Changes to a nanobody against a bacterial Rieske domain-containing protein

The target was a bacterial Rieske domain-containing protein, possibly just one domain of it. The site was made mostly of strands and loops, with charged side chains among hydrophobic ones.

Target sequence: MTPPPRRWARITDSVADILRRGAWYPIVEDTSNGHIVVDVRTGERVRLSLSDVSVRQQPPDQWSVVTRTGVLRPTLGGKQGSTVVTTYGVCPHCHERQEFDGKPARLKCPCCGRESAVDWSQTC

Starting nanobody (VHH): QVQLVESGGGLVQPGGSLRLSCAASGRFFGYIDYNWVRQPPGKGLEWVSGISKDGSSTTYADSVEGRFTIIRDNDKKMVYLQMTSLKTEDTAVYYCARTEPGTNLVLYEGQGTQVTVSS

Numbering runs sequentially along each chain and follows no antibody scheme. All structures and binding effects described here were computed rather than measured.

At the start, binder Phe28 lay against target Val15 and Val46, while framework residues Leu45 and Trp47 met the target stretch from Val71 to Ser82. The binder's third hypervariable loop, CDR3, reached from target Ser14 across Arg68 to Leu76. Each design was made from, and compared with, the best so far, called the baseline.

1. G102Y replaced a CDR3 glycine that only grazed target Asp17 and Arg97. The design ranked far better and became the baseline. Tyr102 packed against target Tyr88, Arg97, Gln98 and Glu99 and hydrogen-bonded to the backbone of the last two, while binder Thr103 gained contact with target Thr86. The ring probably covered surface that glycine had left unused.

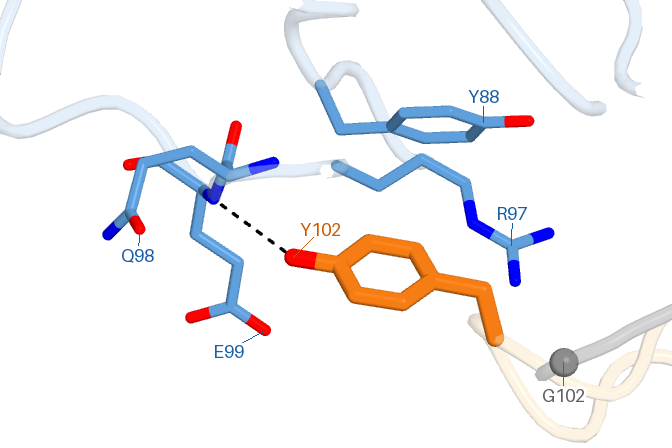
G102Y with target Tyr88, Arg97, Gln98 and Glu99, showing the old residue in gray, the new in orange and the target in blue. The close-ups each come from a single predicted structure, whose polar contacts are dashed; only those that persist from model to model count as bonds in the text.

2. R27D changed an arginine hydrogen-bonded to the backbone of target Arg47, and Y102E changed the ring lying against Tyr88 and Arg97. The modelled interaction became much weaker. Glu102 formed salt bridges with target Arg20 and Arg97, while Asp27 bonded to the backbone of target Ser49 and sat near Asp52. Lost ring packing and repulsion between the aspartates may both have contributed.

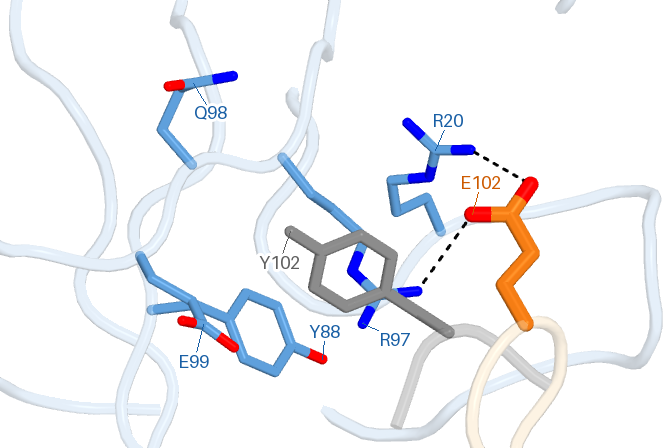
Y102E with target Arg20, Tyr88, Arg97, Gln98 and Glu99.

3. L107F enlarged a leucine that lightly touched target Val15, Arg68, Thr69 and Gly70. This came out behind in the prediction. Phe107 packed against the last three, but binder Tyr102 lost its packing with target Gln98. Accommodating the ring may have shifted the loop.

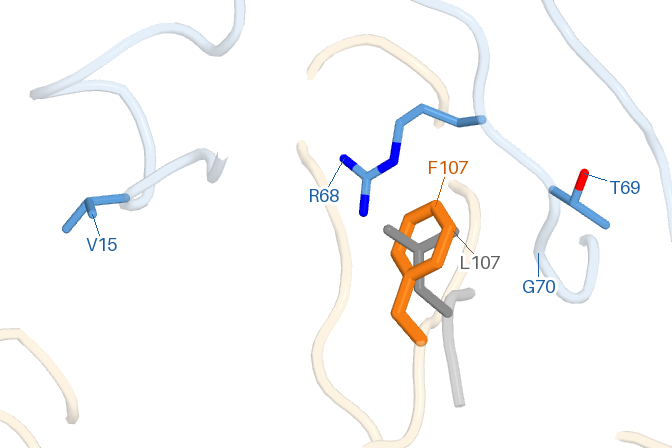
L107F with target Val15, Arg68, Thr69 and Gly70.

4. Y102D and T103D replaced the tyrosine on target Tyr88 and Arg97 and the threonine on Thr86 and Tyr88. The design ranked far worse, and no reliable pose emerged. Two adjacent carboxylates were plausibly costly to bury where uncharged side chains had packed.

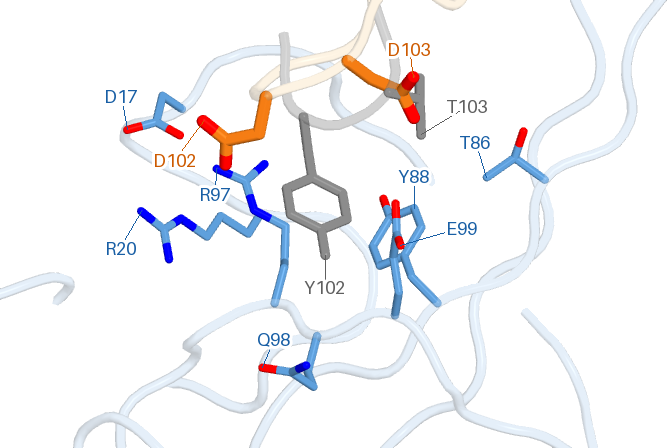
Y102D and T103D laid onto the earlier design's pose, with target Arg20, Thr86, Tyr88 and Arg97.

5. Y102R exchanged the same tyrosine, beside target Arg97, for a long, positively charged side chain. The modelled interface deteriorated sharply, leaving the binder's placement uncertain. Repulsion from target Arg20 and Arg97 may have compounded the loss of the ring.

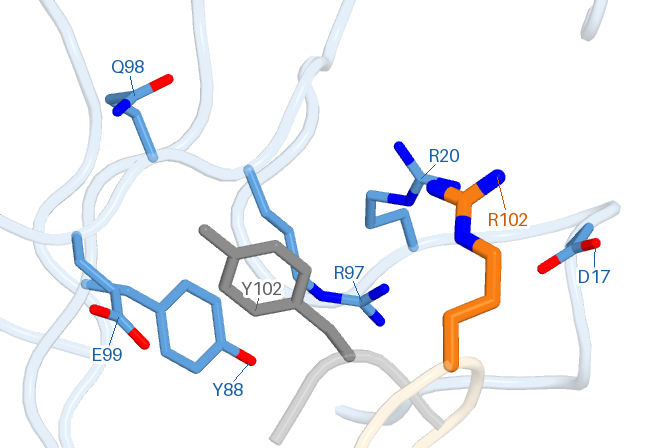
Y102R with target Asp17, Arg20, Tyr88 and Arg97.

6. Y102G removed the ring from target Tyr88 and Arg97, and L107M replaced the leucine skimming Arg68. The pair fell far behind in the prediction. Met107 packed against Arg68, but Gly102 hardly reached Arg97. Given the first design, the missing tyrosine was the likely cause.

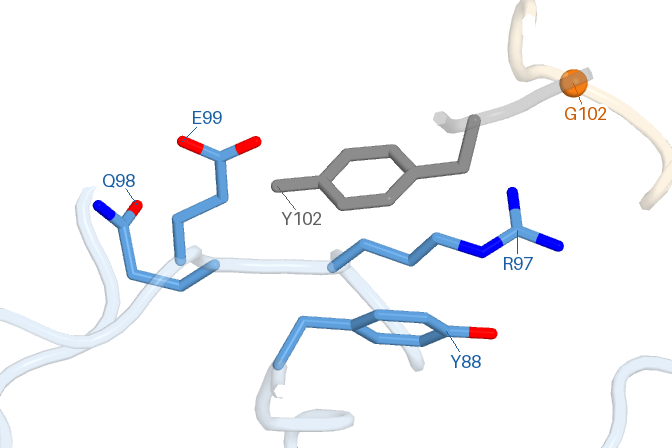
Y102G with target Tyr88, Arg97, Gln98 and Glu99.

7. E100D shortened a glutamate that touched target Val15 and Arg68 and formed a salt bridge with Arg97. Alongside it, L105D replaced a leucine seated among target Arg68, Gly70, Leu72 and Val84. The result ranked far worse and gave no dependable pose. I suspect the charge placed in the leucine's partly hydrophobic seat, although this design could not separate the changes.

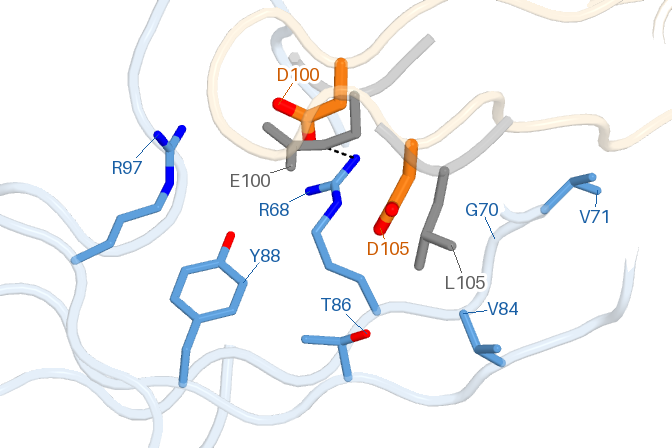
L105D and E100D with target Arg68, Gly70, Val84 and Arg97.

8. Y102D replaced the ring on target Tyr88 and Arg97, while N104G removed a side chain resting on Leu76. The modelled interaction was essentially unchanged, and the baseline stayed. Asp102 packed against target Arg20 and Arg97, forming a salt bridge with Arg20, and Gly104 made only glancing contacts. Perhaps glycine's flexibility let the loop place the charge well enough to offset the lost ring.

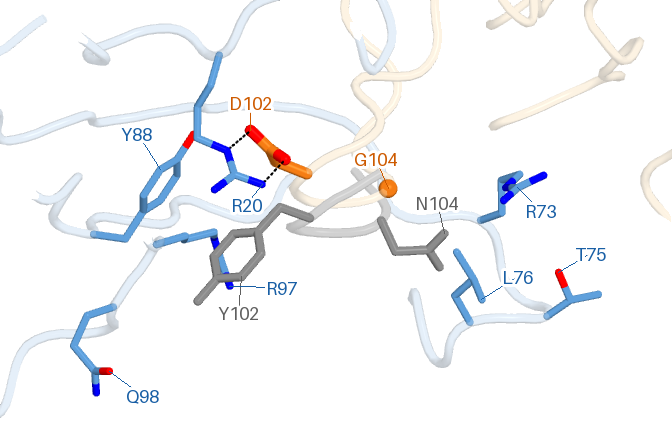
Y102D and N104G with target Arg20, Leu76, Tyr88 and Arg97.

9. L105I moved the branch point of the side chain contacting target Arg68, Gly70, Leu72 and Val84. The modelled interaction got weaker. Ile105 lay along target Arg68, Thr69 and Gly70 but no longer packed against Leu72 or Val84, suggesting that shape mattered here as well as hydrophobicity.

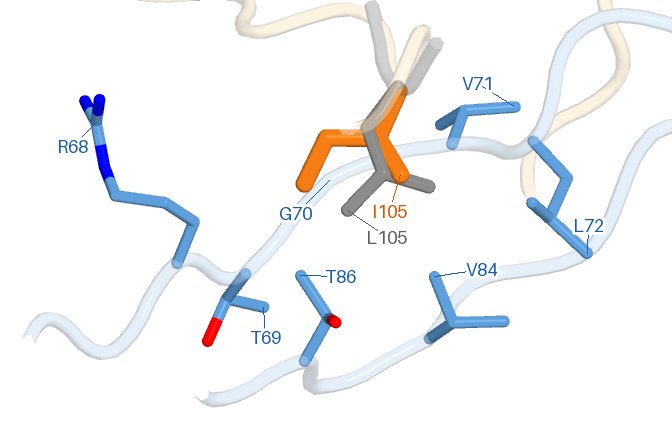
L105I with target Arg68, Thr69, Gly70, Leu72 and Val84.

10. Y102N put a small amide in place of the ring spanning target Tyr88 and Arg97 to Glu99. It ranked far worse. Asn102 merely brushed target Arg20 and Arg97, and binder Thr103 lost its packing with target Thr86. Asparagine apparently offered neither tyrosine's broad surface nor anything to compensate.

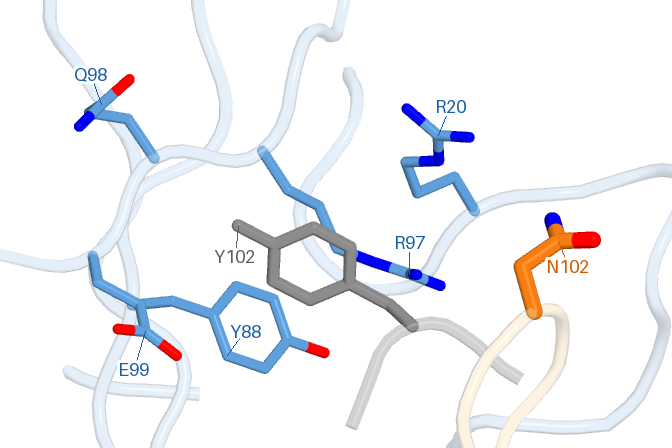
Y102N with target Arg20, Tyr88, Arg97, Gln98 and Glu99.

11. S52N changed a serine with no persistent target contact, and E100D shortened the glutamate touching target Val15, Arg68 and Arg97. The modelled interface improved, and both changes entered the baseline. Asp100 formed its salt bridge with Arg68 instead of Arg97, while Asn52 also lacked a steady partner. The new pairing seems the likelier explanation, but neither change was tested alone.

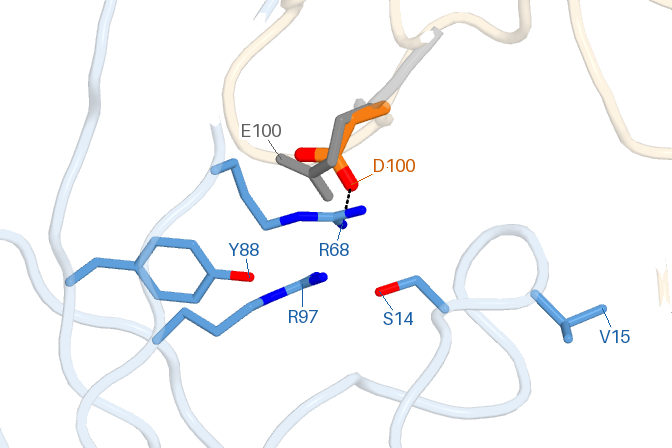
E100D with target Ser14, Val15, Arg68, Tyr88 and Arg97.

12. Y102D and N104G were applied to this baseline, where the tyrosine lay on target Tyr88 and Arg97 and the asparagine on Leu76. This time the pair ranked worse. Asp102 formed a salt bridge with target Arg20 and hydrogen bonds with Ser14 and Arg97, and Gly104 grazed Arg73. Binder Leu45 lost its backbone bond to target Gly81. The value of the pair apparently depended on the surrounding sequence, perhaps on nearby binder Asp100.

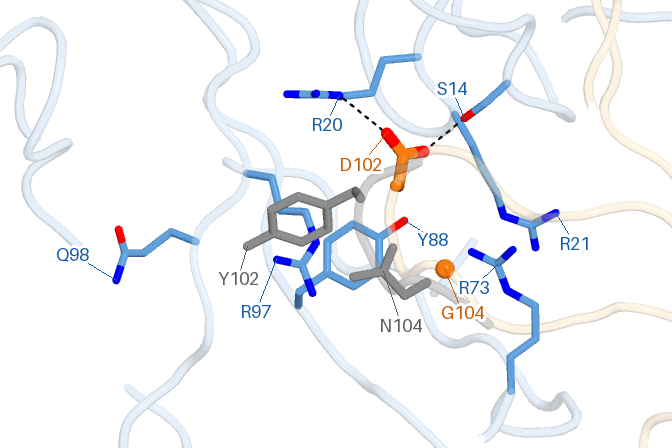
Y102D and N104G with target Ser14, Arg20, Arg73, Tyr88 and Arg97.

13. T99S trimmed a threonine in faint contact with target Arg73, and L105Y enlarged the leucine among Arg68, Thr69, Gly70, Leu72 and Val84. The design came out far behind in the prediction, with no trustworthy pose. Tyrosine was probably too bulky for that seat, though the serine may have contributed.

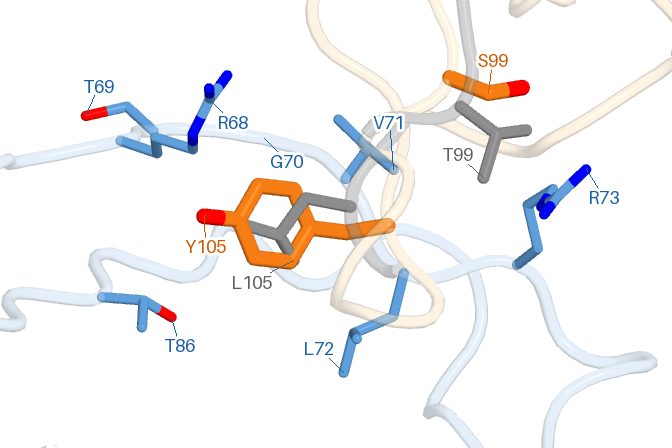
L105Y and T99S with target Arg68, Gly70, Leu72 and Arg73.

14. P101K replaced a proline resting on target Ala16, and L107E replaced the leucine loosely adjoining Arg68, Thr69 and Gly70. The modelled interaction got stronger, and both changes were carried forward. Glu107 packed against target Arg68 and formed a salt bridge with it, and binder Asp100 added packing there too. Lys101 scarcely touched target Asp17. A second acid on Arg68 could explain the gain, but so might removing proline's backbone constraint.

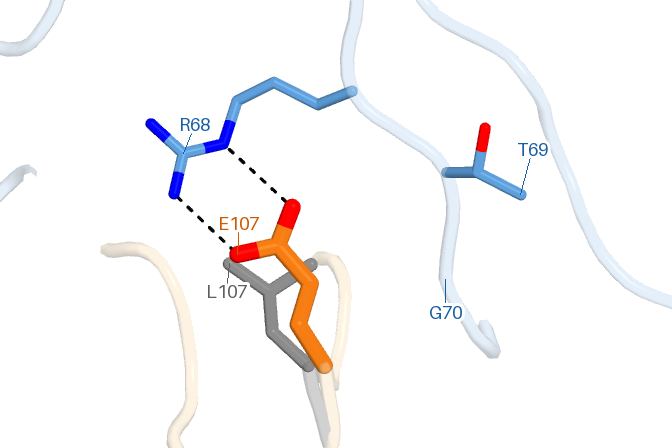
L107E with target Arg68, Thr69 and Gly70.

15. Y102G, now alone, removed the side chain lying on target Tyr88 and Arg97. The design ranked far worse and could not be placed with confidence. The acids around target Arg68 apparently could not substitute for the ring's packing.

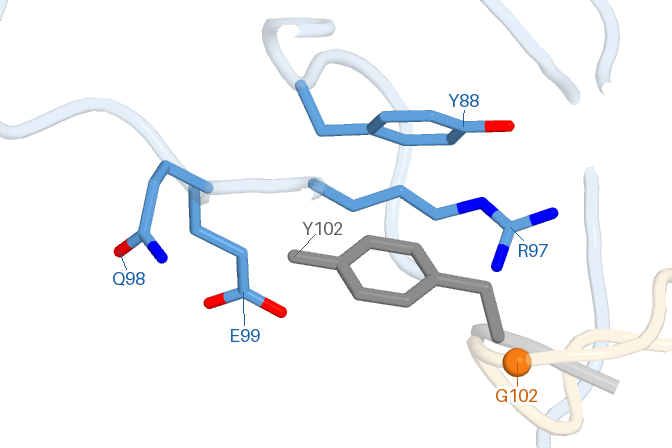
Y102G with target Tyr88, Arg97, Gln98 and Glu99.

16. E107T exchanged the glutamate paired with target Arg68 for a short, neutral side chain. The modelled interface deteriorated. Thr107 hydrogen-bonded to Arg68, but the salt bridge and packing were gone. Since binder Lys101 remained, this supported a contribution from the glutamate itself.

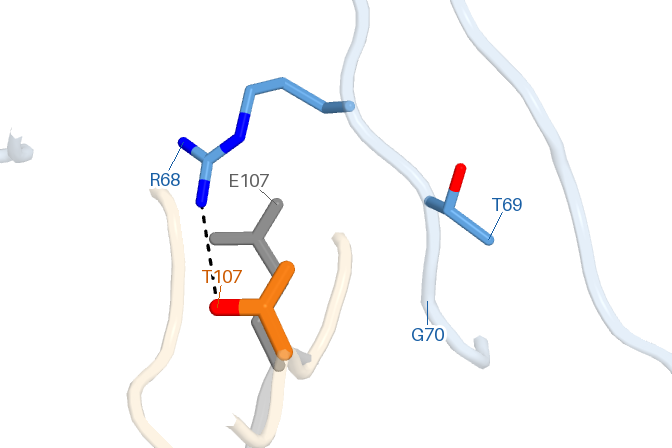
E107T with target Arg68, Thr69 and Gly70.

17. L105M put an unbranched side chain into the leucine's seat among target Arg68, Thr69, Gly70, Leu72 and Val84. The modelled interaction weakened greatly. Met105 kept all those neighbors and added target Val71, so the contacts do not explain the loss.

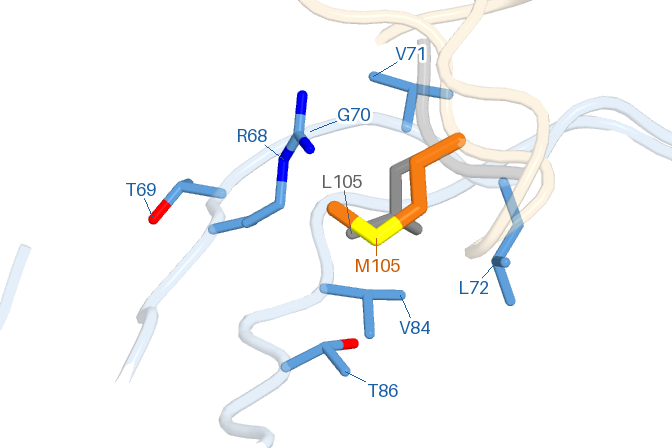
L105M with target Arg68, Thr69, Gly70, Val71, Leu72 and Val84.

18. V106I enlarged a valine that packed against target Val71 and Arg73 and shared a backbone hydrogen bond with Val71. E107D shortened the glutamate on target Arg68. Together they ranked far worse. Ile106 preserved the valine's contacts, while Asp107 kept the salt bridge without the packing, and binder Asn104 lost its packing with target Leu76. Shorter reach, extra bulk or both may have displaced the loop.

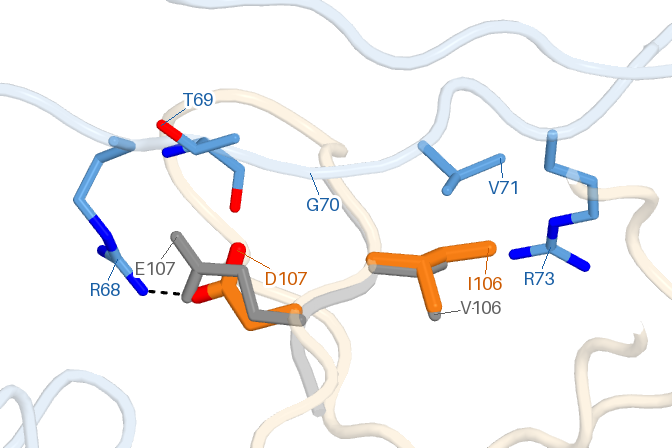
V106I and E107D with target Arg68, Thr69, Gly70, Val71 and Arg73.

The best overall was design 14, carrying S52N, E100D, P101K, G102Y and L107E. It ranked far better than the start, and its interface was predicted with confidence.

Final sequence: QVQLVESGGGLVQPGGSLRLSCAASGRFFGYIDYNWVRQPPGKGLEWVSGINKDGSSTTYADSVEGRFTIIRDNDKKMVYLQMTSLKTEDTAVYYCARTDKYTNLVEYEGQGTQVTVSS

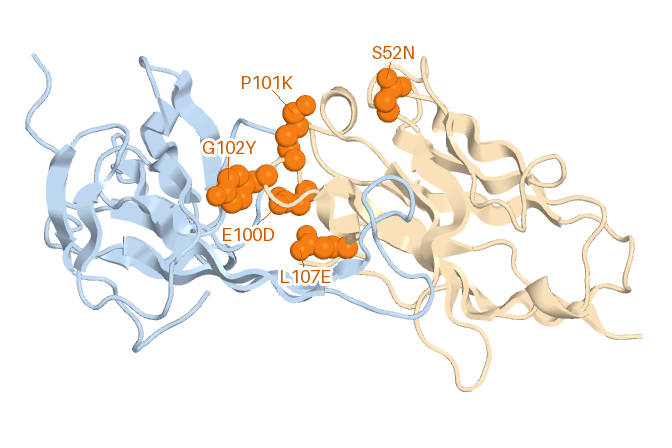
The whole final complex, with the target pale blue, the binder pale orange and side chains that differ from the start as orange spheres.

For this target, the predictions favored a CDR3 combining well-fitted packing with acids around target Arg68. The clearest preferences were for tyrosine at binder position 102, against target Tyr88 and Arg97, and leucine at 105, reaching target Leu72 and Val84. Arg68 was best served by glutamate at binder position 107 and, less certainly, aspartate at 100. The separate value of binder Asn52 and Lys101 remained unknown.

Around that core, binder Val106, Leu45 and Trp47 supplied backbone hydrogen bonds and hydrophobic packing along the target stretch from Val71 to Thr83. Binder Phe28 covered target Val15 and Ile18, and binder Thr103 met target Thr86 and Tyr88, although none of these supporting positions was varied alone.

The predictions argued against glycine, asparagine or arginine at binder position 102, and an acid there at best drew level, when paired with Gly104. They also disfavored phenylalanine or threonine at 107 and even conservative replacements of Leu105. Extra contacts or salt bridges did not reliably strengthen the modelled interaction, which seemed to depend as much on each side chain's length and shape.